# Mutating a minibinder against a flavodoxin-like protein

The target was a flavodoxin-like domain-containing protein from Bacillota.

Target sequence: MRVLIMHSGEGKIADLAQSLQRSFEKEGSRADLVSAAEGSTPISSAPYDLVCLLSSFSGLFKPKVPVEIDNILKRCTRLEGKKGAAFVPAKLGSTKALRLLMSLMERQGMIVDYFSTLSSPADAQSAAQRLASTAR

Starting binder sequence: DELENDPEFRELAEKLLERVEEIIEELKLDPDEYELEIGYFYLQDGRPAVVIRVISRRDGFPLLYAMMFGDRVYFRVYADDGRFTREVD

Predicted structure:
């Protein structure tokens, strides 16, 4: 399976994205890692079977994600009908942040097969195992 | 939210809602335990799209997600751990 992993580019969520990449590779998939905070190059999703989006957020009742997340989704092409997975850090407010992130992916026509909070590399491994086994 | 009044979007929403209601009945969901959210938007390629989400009042996570654009319909029924449990066509 070919996986594209896009992340908001700061702190713990960036580290968790790297853990997710390693976890997919341990499961026999190839995973490319892209920071939304860097670059402006267009991205084609066509080569990928799955697009993962990991984002930090701020706020409790009206969470916001970094603007870079919206921008990287607009940089991506061929997302209509593409399988996706959505992740945010495990902390207060994560439910609404996950729904926001999923909504941004859905507006691109992505089909979100999986969503979860992440707090550790073990969480990333569990997600990768599940997603890799479902794709086969 | 002017798109919800557009005949093309309304036709898509009516078709999708009928399918969503069938699945709600199949799953025996209690009307007091969920909310419906309906979204209307254009995809990047210009096609109209409608999404319907069935959101649990208990925890705020989606129980069911449905999207329609073109002649394609997508359904995901989610487990408590955030993974879908079945696709429904």
């Amino acid at each position: 399976m070919r996986v594209l992993i896009m992340h908001s580019g700061e702190g713990k969520i960036a580290d968790l994205a790297q853990s997710l990449q390693r976890s997919f590779e341990k499961e026999g998939s190839r995973a490319d890692l892209v920071s939304a905070a860097e670059g402006s190059t267009p991205i084609s999703s066509a080569p990928y079977d799955l697009v993962c989006l990991l984002s930090s957020f701020s706020g409790l009742f009206k969470p916001k994600v970094p603007v870079e997340i919206d921008n990287i989704l607009k940089r991506c092409t061929r997302l209509e009908g593409k399988k996706g997975a959505a992740f945010v850090p495990a902390k207060l407010g994560s439910t609404k942040a996950l729904r926001l992130l999923m909504s941004l992916m859905e507006r691109q026509g992505m089909i979100v097969d999986y969503f979860s909070t992440l707090s550790s590399p073990a969480d990333a491994q569990s997600a990768a195992q599940r997603l890799a086994s479902t794709a086969r | 939210d002017e798109l919800e009044n557009d005949p093309e979007f309304r036709e898509l929403a009516e078709k999708l809602l009928e399918r969503v209601e069938e699945i709600i009945e199949e799953l025996k969901l209690d009307p007091d335990e969920y909310e419906l959210e309906i979204g209307y938007f254009y995809l990047q390629d210009g096609r109209p799209a409608v999404v319907i989400r069935v959101i649990s009042r208990r925890d705020g996570f989606p129980l069911l997600y449905a999207m329609m654009f073109g002649d394609r319909v997508y359904f995901r029924v989610y487990a408590d751990d955030g993974r879908f449990t079945r696709e429904v066509d």

All structures and mutational effects described here came from computation, not from experiment.

## L43I

L43I, in the binder's first strand, was predicted to destabilize the complex and was dropped. Both leucine and isoleucine lay against target Glu80. Elsewhere, binder Arg47 gained a salt bridge to Glu80, while binder Met67 lost contact with target Glu106. This exchange did not clearly explain the result.

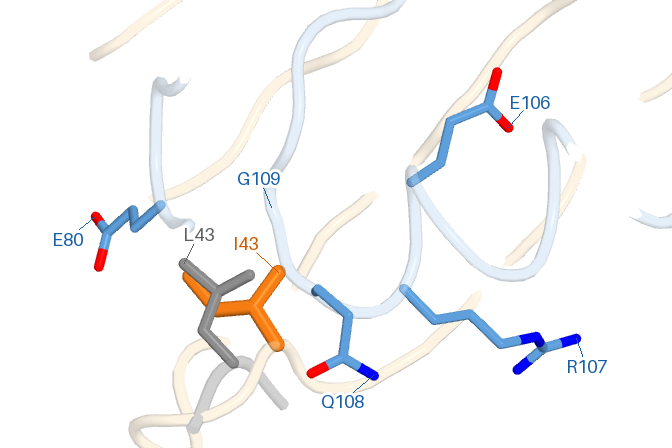
L43I near target Glu80 and Glu106 to Gly109, with the old side chain gray, the new one orange and target residues blue. Here and below, any dashes link polar atoms that lie close in one sampled model; the description keeps to bonds found in a majority of the models.

## G39D

The first-strand mutation G39D was predicted to stabilize the complex and entered the parent sequence. Glycine had made no lasting target contact, whereas aspartate formed a salt bridge with Arg107 on a target helix. The new charge pair probably outweighed the lost contact between binder Phe41 and target Glu106.

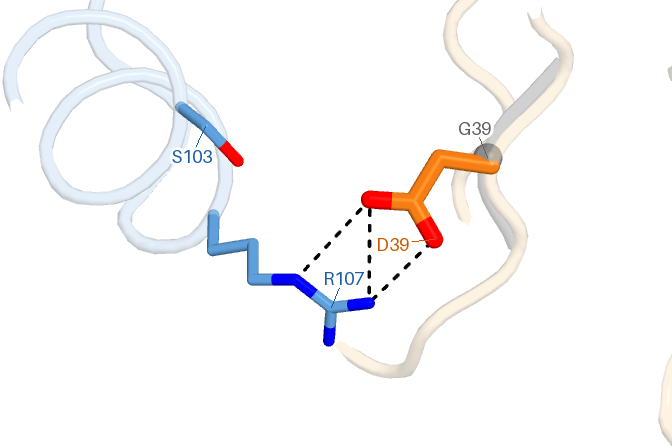
G39D with target Ser103 and Arg107.

## F41M

Predicted destabilization of the complex ruled out F41M, on the same strand. Methionine kept phenylalanine's contact with target Arg107, and binder Asp45 gained contacts with target Glu80, but binder Met67 lost target Glu106. A flat, rigid ring may support arginine better than a flexible chain does.

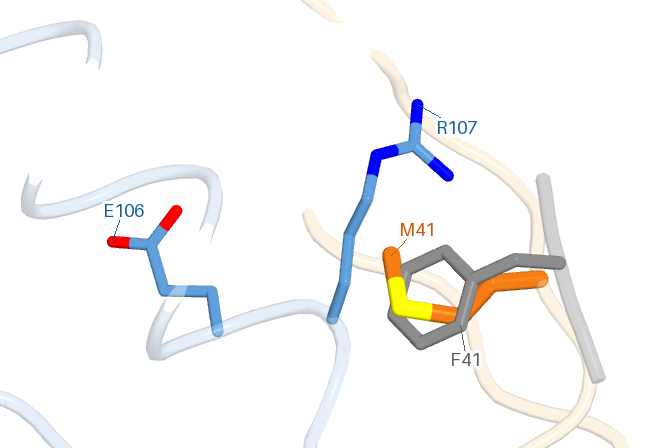
F41M beside target Glu106 and Arg107.

## D59K

The loop mutation D59K left predicted stability about the same and was not kept. Aspartate and lysine each only grazed target Thr95, which may be why reversing the charge mattered so little.

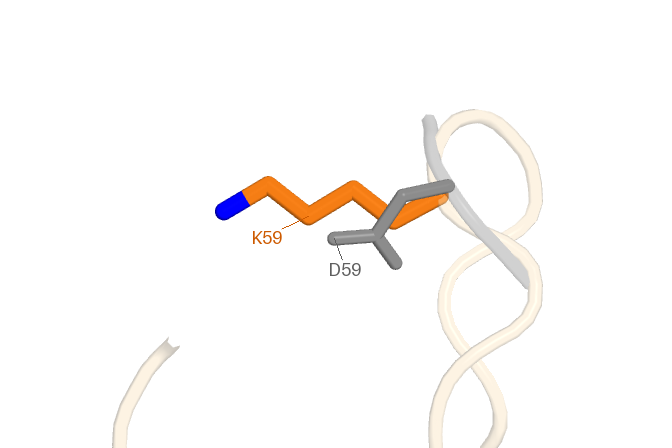
D59K, with no target residue near enough to draw.

## P62S and G82A

Together, the loop mutations P62S and G82A were predicted to destabilize the complex, so the parent sequence stood. Serine gave up proline's packing against target Met102 and Phe115, while alanine merely brushed Phe115. The salt bridge from binder Glu37 to target Arg99 also disappeared. Lost hydrophobic contact was a plausible cause, although neither mutation was tested alone.

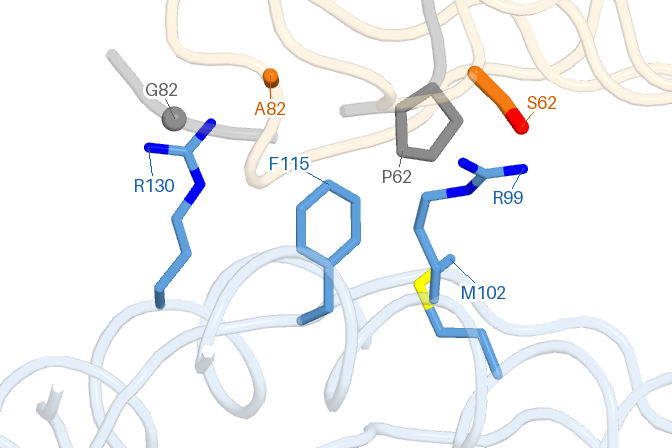
P62S and G82A with target Arg99, Met102, Phe115 and Arg130.

## N5R and Q44R

A variant pairing N5R and Q44R, both in loops, was predicted to stabilize the complex and became the parent sequence. Binder Arg44 kept glutamine's hydrogen bond to target Gln108 and added bonds to the target backbone at Lys74 and Cys76. Arginine's length and multiple donors suit it to reaching backbone carbonyls.

Farther away, binder Phe84 gained a backbone hydrogen bond with target Asp113. Position 5 made no persistent target contact before or after, so Arg44 was the likelier contributor, but the two effects were not separated.

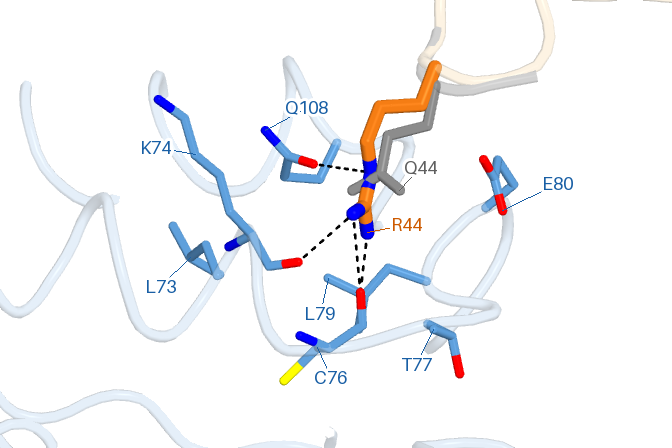
Q44R among target residues including Lys74, Cys76 and Gln108.

## I55R and P62V

Combining second-strand I55R with the loop mutation P62V was predicted to destabilize the complex severely, and both were discarded. Isoleucine had rested against target Arg99, where arginine now put like charges together. Valine retained proline's contact with target Phe115 but not Met102.

The binder also shifted, making some new contacts but losing its Asp39 salt bridge and Arg44's bonds to target Lys74 and Cys76. Repulsion, poorer packing or both could have been responsible.

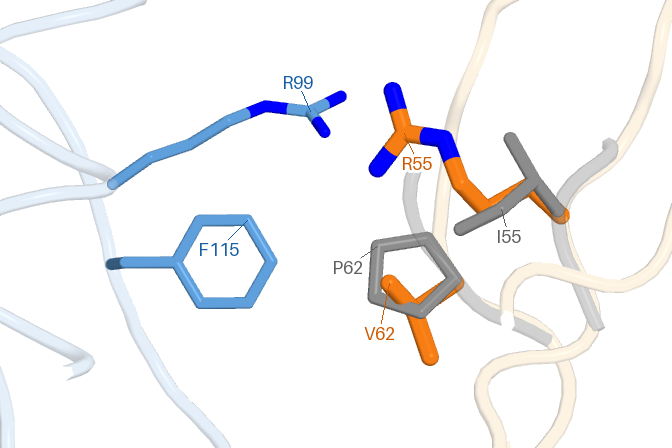
I55R and P62V near target Arg99 and Phe115, with the old binder laid onto the new pose.

## V51A

Shortening a second-strand side chain through V51A was predicted to stabilize the complex, and the mutation was carried forward. Valine had only skimmed target Glu106, and alanine had no regular target partner. With no interactions gained, the contacts left the benefit unexplained.

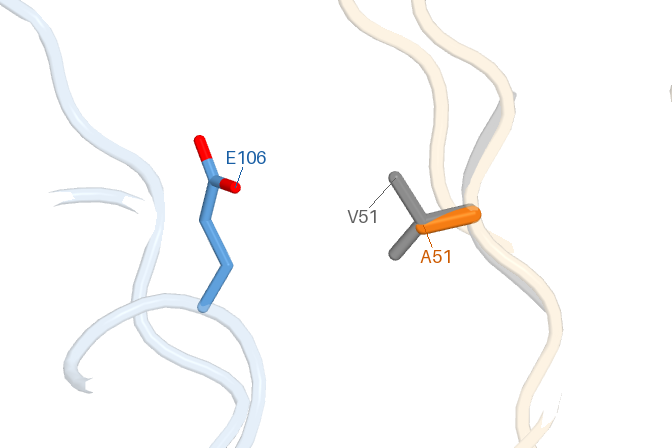
V51A near target Glu106.

## M67R

M67R, in the third strand, was predicted to destabilize the complex greatly and was rejected. Arginine kept methionine's contact with target Gly109 and added a hydrogen bond to its backbone. However, binder Phe69, Tyr74 and Arg76 lost their packing against target Glu80, Gly81 and Ile111, respectively. The longer, charged side chain apparently disturbed its neighbors more than a hydrogen bond could repay.

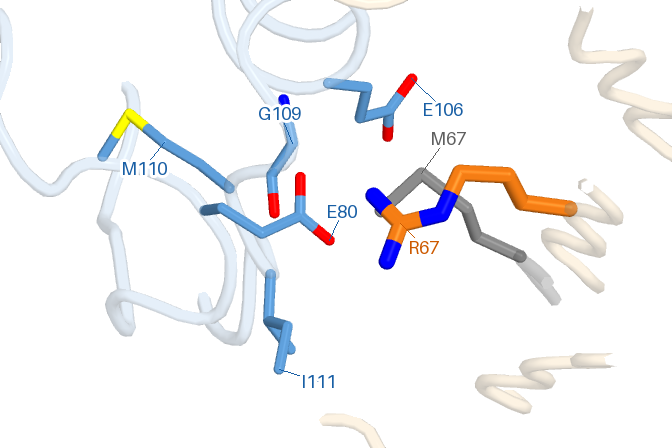
M67R with target Glu80, Glu106 and Gly109 to Ile111.

## D81L and F84Y

The loop pair D81L and F84Y was predicted to destabilize the complex and was set aside. Phenylalanine had touched target Asp113 and Thr134 and shared a backbone hydrogen bond with Asp113, whereas tyrosine only grazed target Tyr114. Leucine lost aspartate's faint contact with target Phe115, and binder Gly82 lost its backbone bond to that residue. Weakened backbone pairing probably mattered, though neither mutation could be singled out.

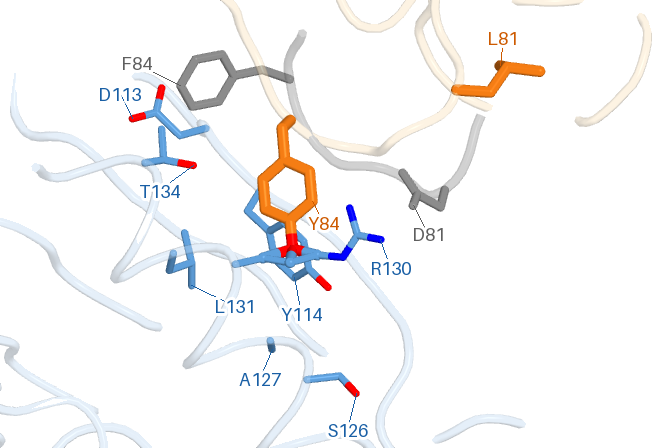
D81L and F84Y near target residues including Asp113, Tyr114, Arg130 and Thr134.

## Y78F

A large predicted destabilization of the complex followed Y78F, so tyrosine stayed in the fourth strand. The ring still met target Phe115, but without its hydroxyl the hydrogen bond to the backbone of target Val112 was gone. Binder Gly82 also lost its backbone bond, and binder Phe69 and Tyr74 lost packing. The hydroxyl seemed to help align a wider stretch of the interface.

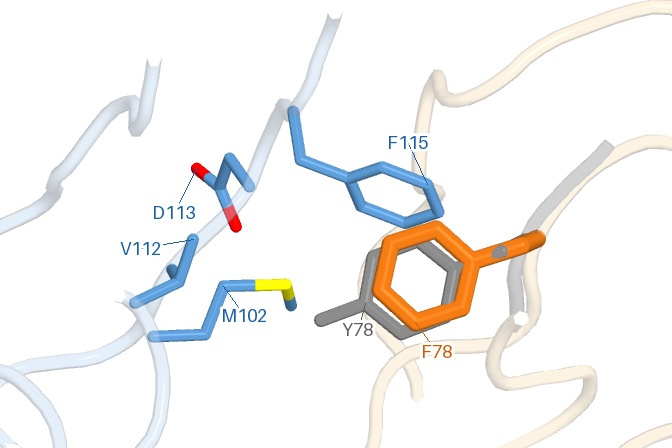
Y78F with target Met102, Val112, Asp113 and Phe115.

## D39S

Back on the first strand, D39S was predicted to destabilize the complex and was not adopted. Short, neutral serine lost the salt bridge to target Arg107 and found no other partner. Aspartate had now outperformed both glycine and serine, suggesting that its charge was what counted.

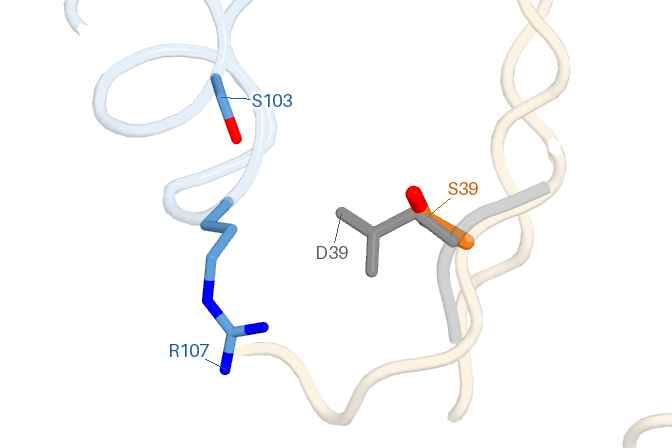
D39S with target Ser103 and Arg107.

## D45Y

Predicted stability hardly moved with the loop mutation D45Y, and the parent sequence was retained. Tyrosine removed a negative charge near target Glu80 but made no lasting contact itself. Although binder Leu43 and Arg44 gained contacts, relieving the apparent repulsion brought no net benefit.

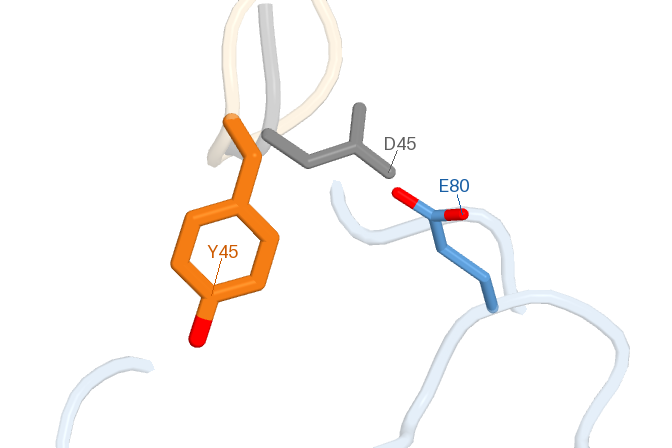
D45Y beside target Glu80.

## G60Q

G60Q, also in a loop, was predicted to have little effect on the complex and was left out. Glycine had lightly touched target Thr95 and Arg99, while glutamine made a hydrogen bond to Arg99 involving the backbone. Such a bond can replace one to water, which may have limited its value.

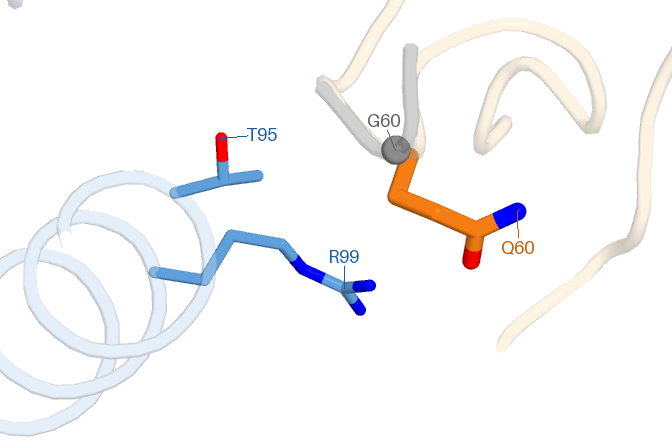
G60Q with target Thr95 and Arg99.

## D59T

In the same loop, D59T was predicted to stabilize the complex and joined the parent sequence. Threonine, like aspartate, scarcely reached target Thr95, and the only new interaction put binder Arg76 near the like-charged target Lys83. These contacts did not explain the gain. Nor did removal of the negative charge alone, since lysine had made no difference.

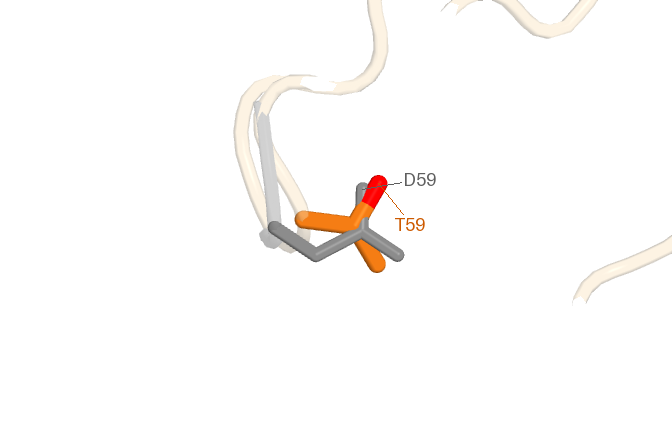
D59T, with no target residue close enough to show.

## R53M

The second-strand mutation R53M was predicted to destabilize the complex and was discarded. Arginine's salt bridge to target Glu106 gave way to methionine packing against target Arg99. Binder Arg47 and Pro62 gained contacts, but these apparently could not offset losing both the charge pair and binder Tyr74's contact with target Gly81.

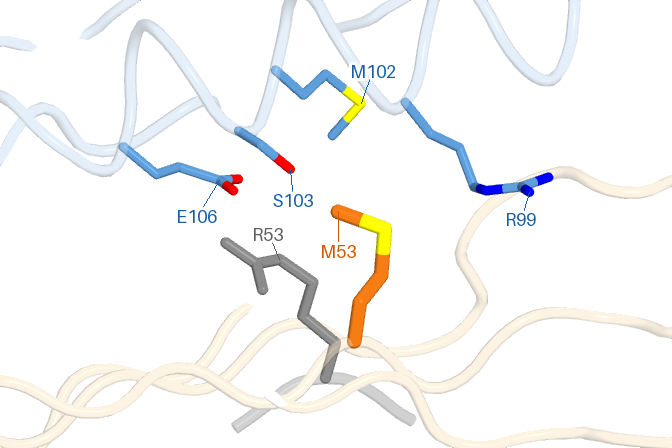
R53M near target Arg99, Met102, Ser103 and Glu106.

## M67R with Thr59 present

Repeated on the updated parent sequence, M67R was again predicted to destabilize the complex greatly, and methionine remained. Arginine bonded to the backbone of target Gly109 but lost methionine's packing against Gly109 and Ile111. Binder Tyr74 again parted from target Gly81, supporting the inference that arginine fitted poorly against these target loops.

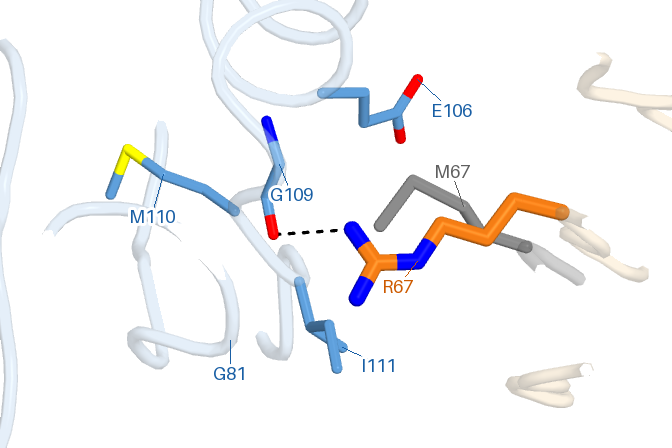
M67R with target Gly81, Glu106 and Gly109 to Ile111.

## The resulting design

The best design carried N5R, G39D, Q44R, V51A and D59T. Its complex was predicted to be far more stable than the starting one, with a confidently modelled interface.

Final binder sequence: DELERDPEFRELAEKLLERVEEIIEELKLDPDEYELEIDYFYLRDGRPAVAIRVISRRTGFPLLYAMMFGDRVYFRVYADDGRFTREVD

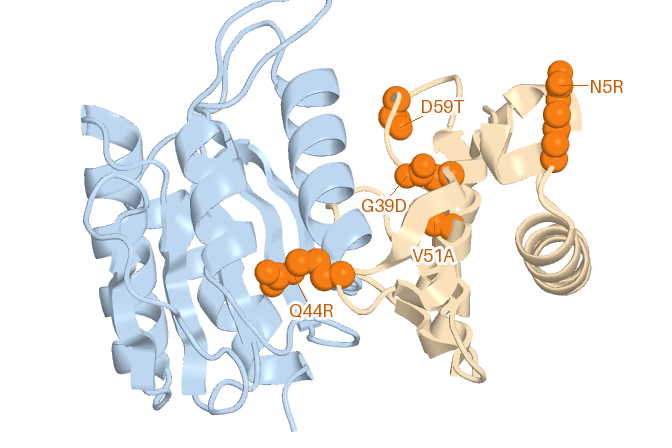
The whole final complex, with the target pale blue, the binder pale orange and side chains that differ from the start as orange spheres.

## What this target wanted from a binder

Along the target helix, the predictions favored complementary charges: binder Asp39 opposite Arg107 and binder Arg53 opposite Glu106. They also preferred aromatic Phe41 to methionine and Leu43 to isoleucine. Across the target segment from Gly109 to Phe115, they favored nonpolar Met67 and the hydroxyl-bearing ring of Tyr78 on the binder.

Support for the binder's hydrogen-bonding Arg44, nonpolar Ile55 and Pro62, and backbone-pairing Gly82 and Phe84 came from double mutations and was less certain. Its Ala51 and Thr59 were favored for unclear reasons.

The predictions argued against arginine at binder position 67, removing the Tyr78 hydroxyl, sacrificing the salt bridges at positions 39 and 53 and, more tentatively, placing a positive charge at position 55 beside target Arg99.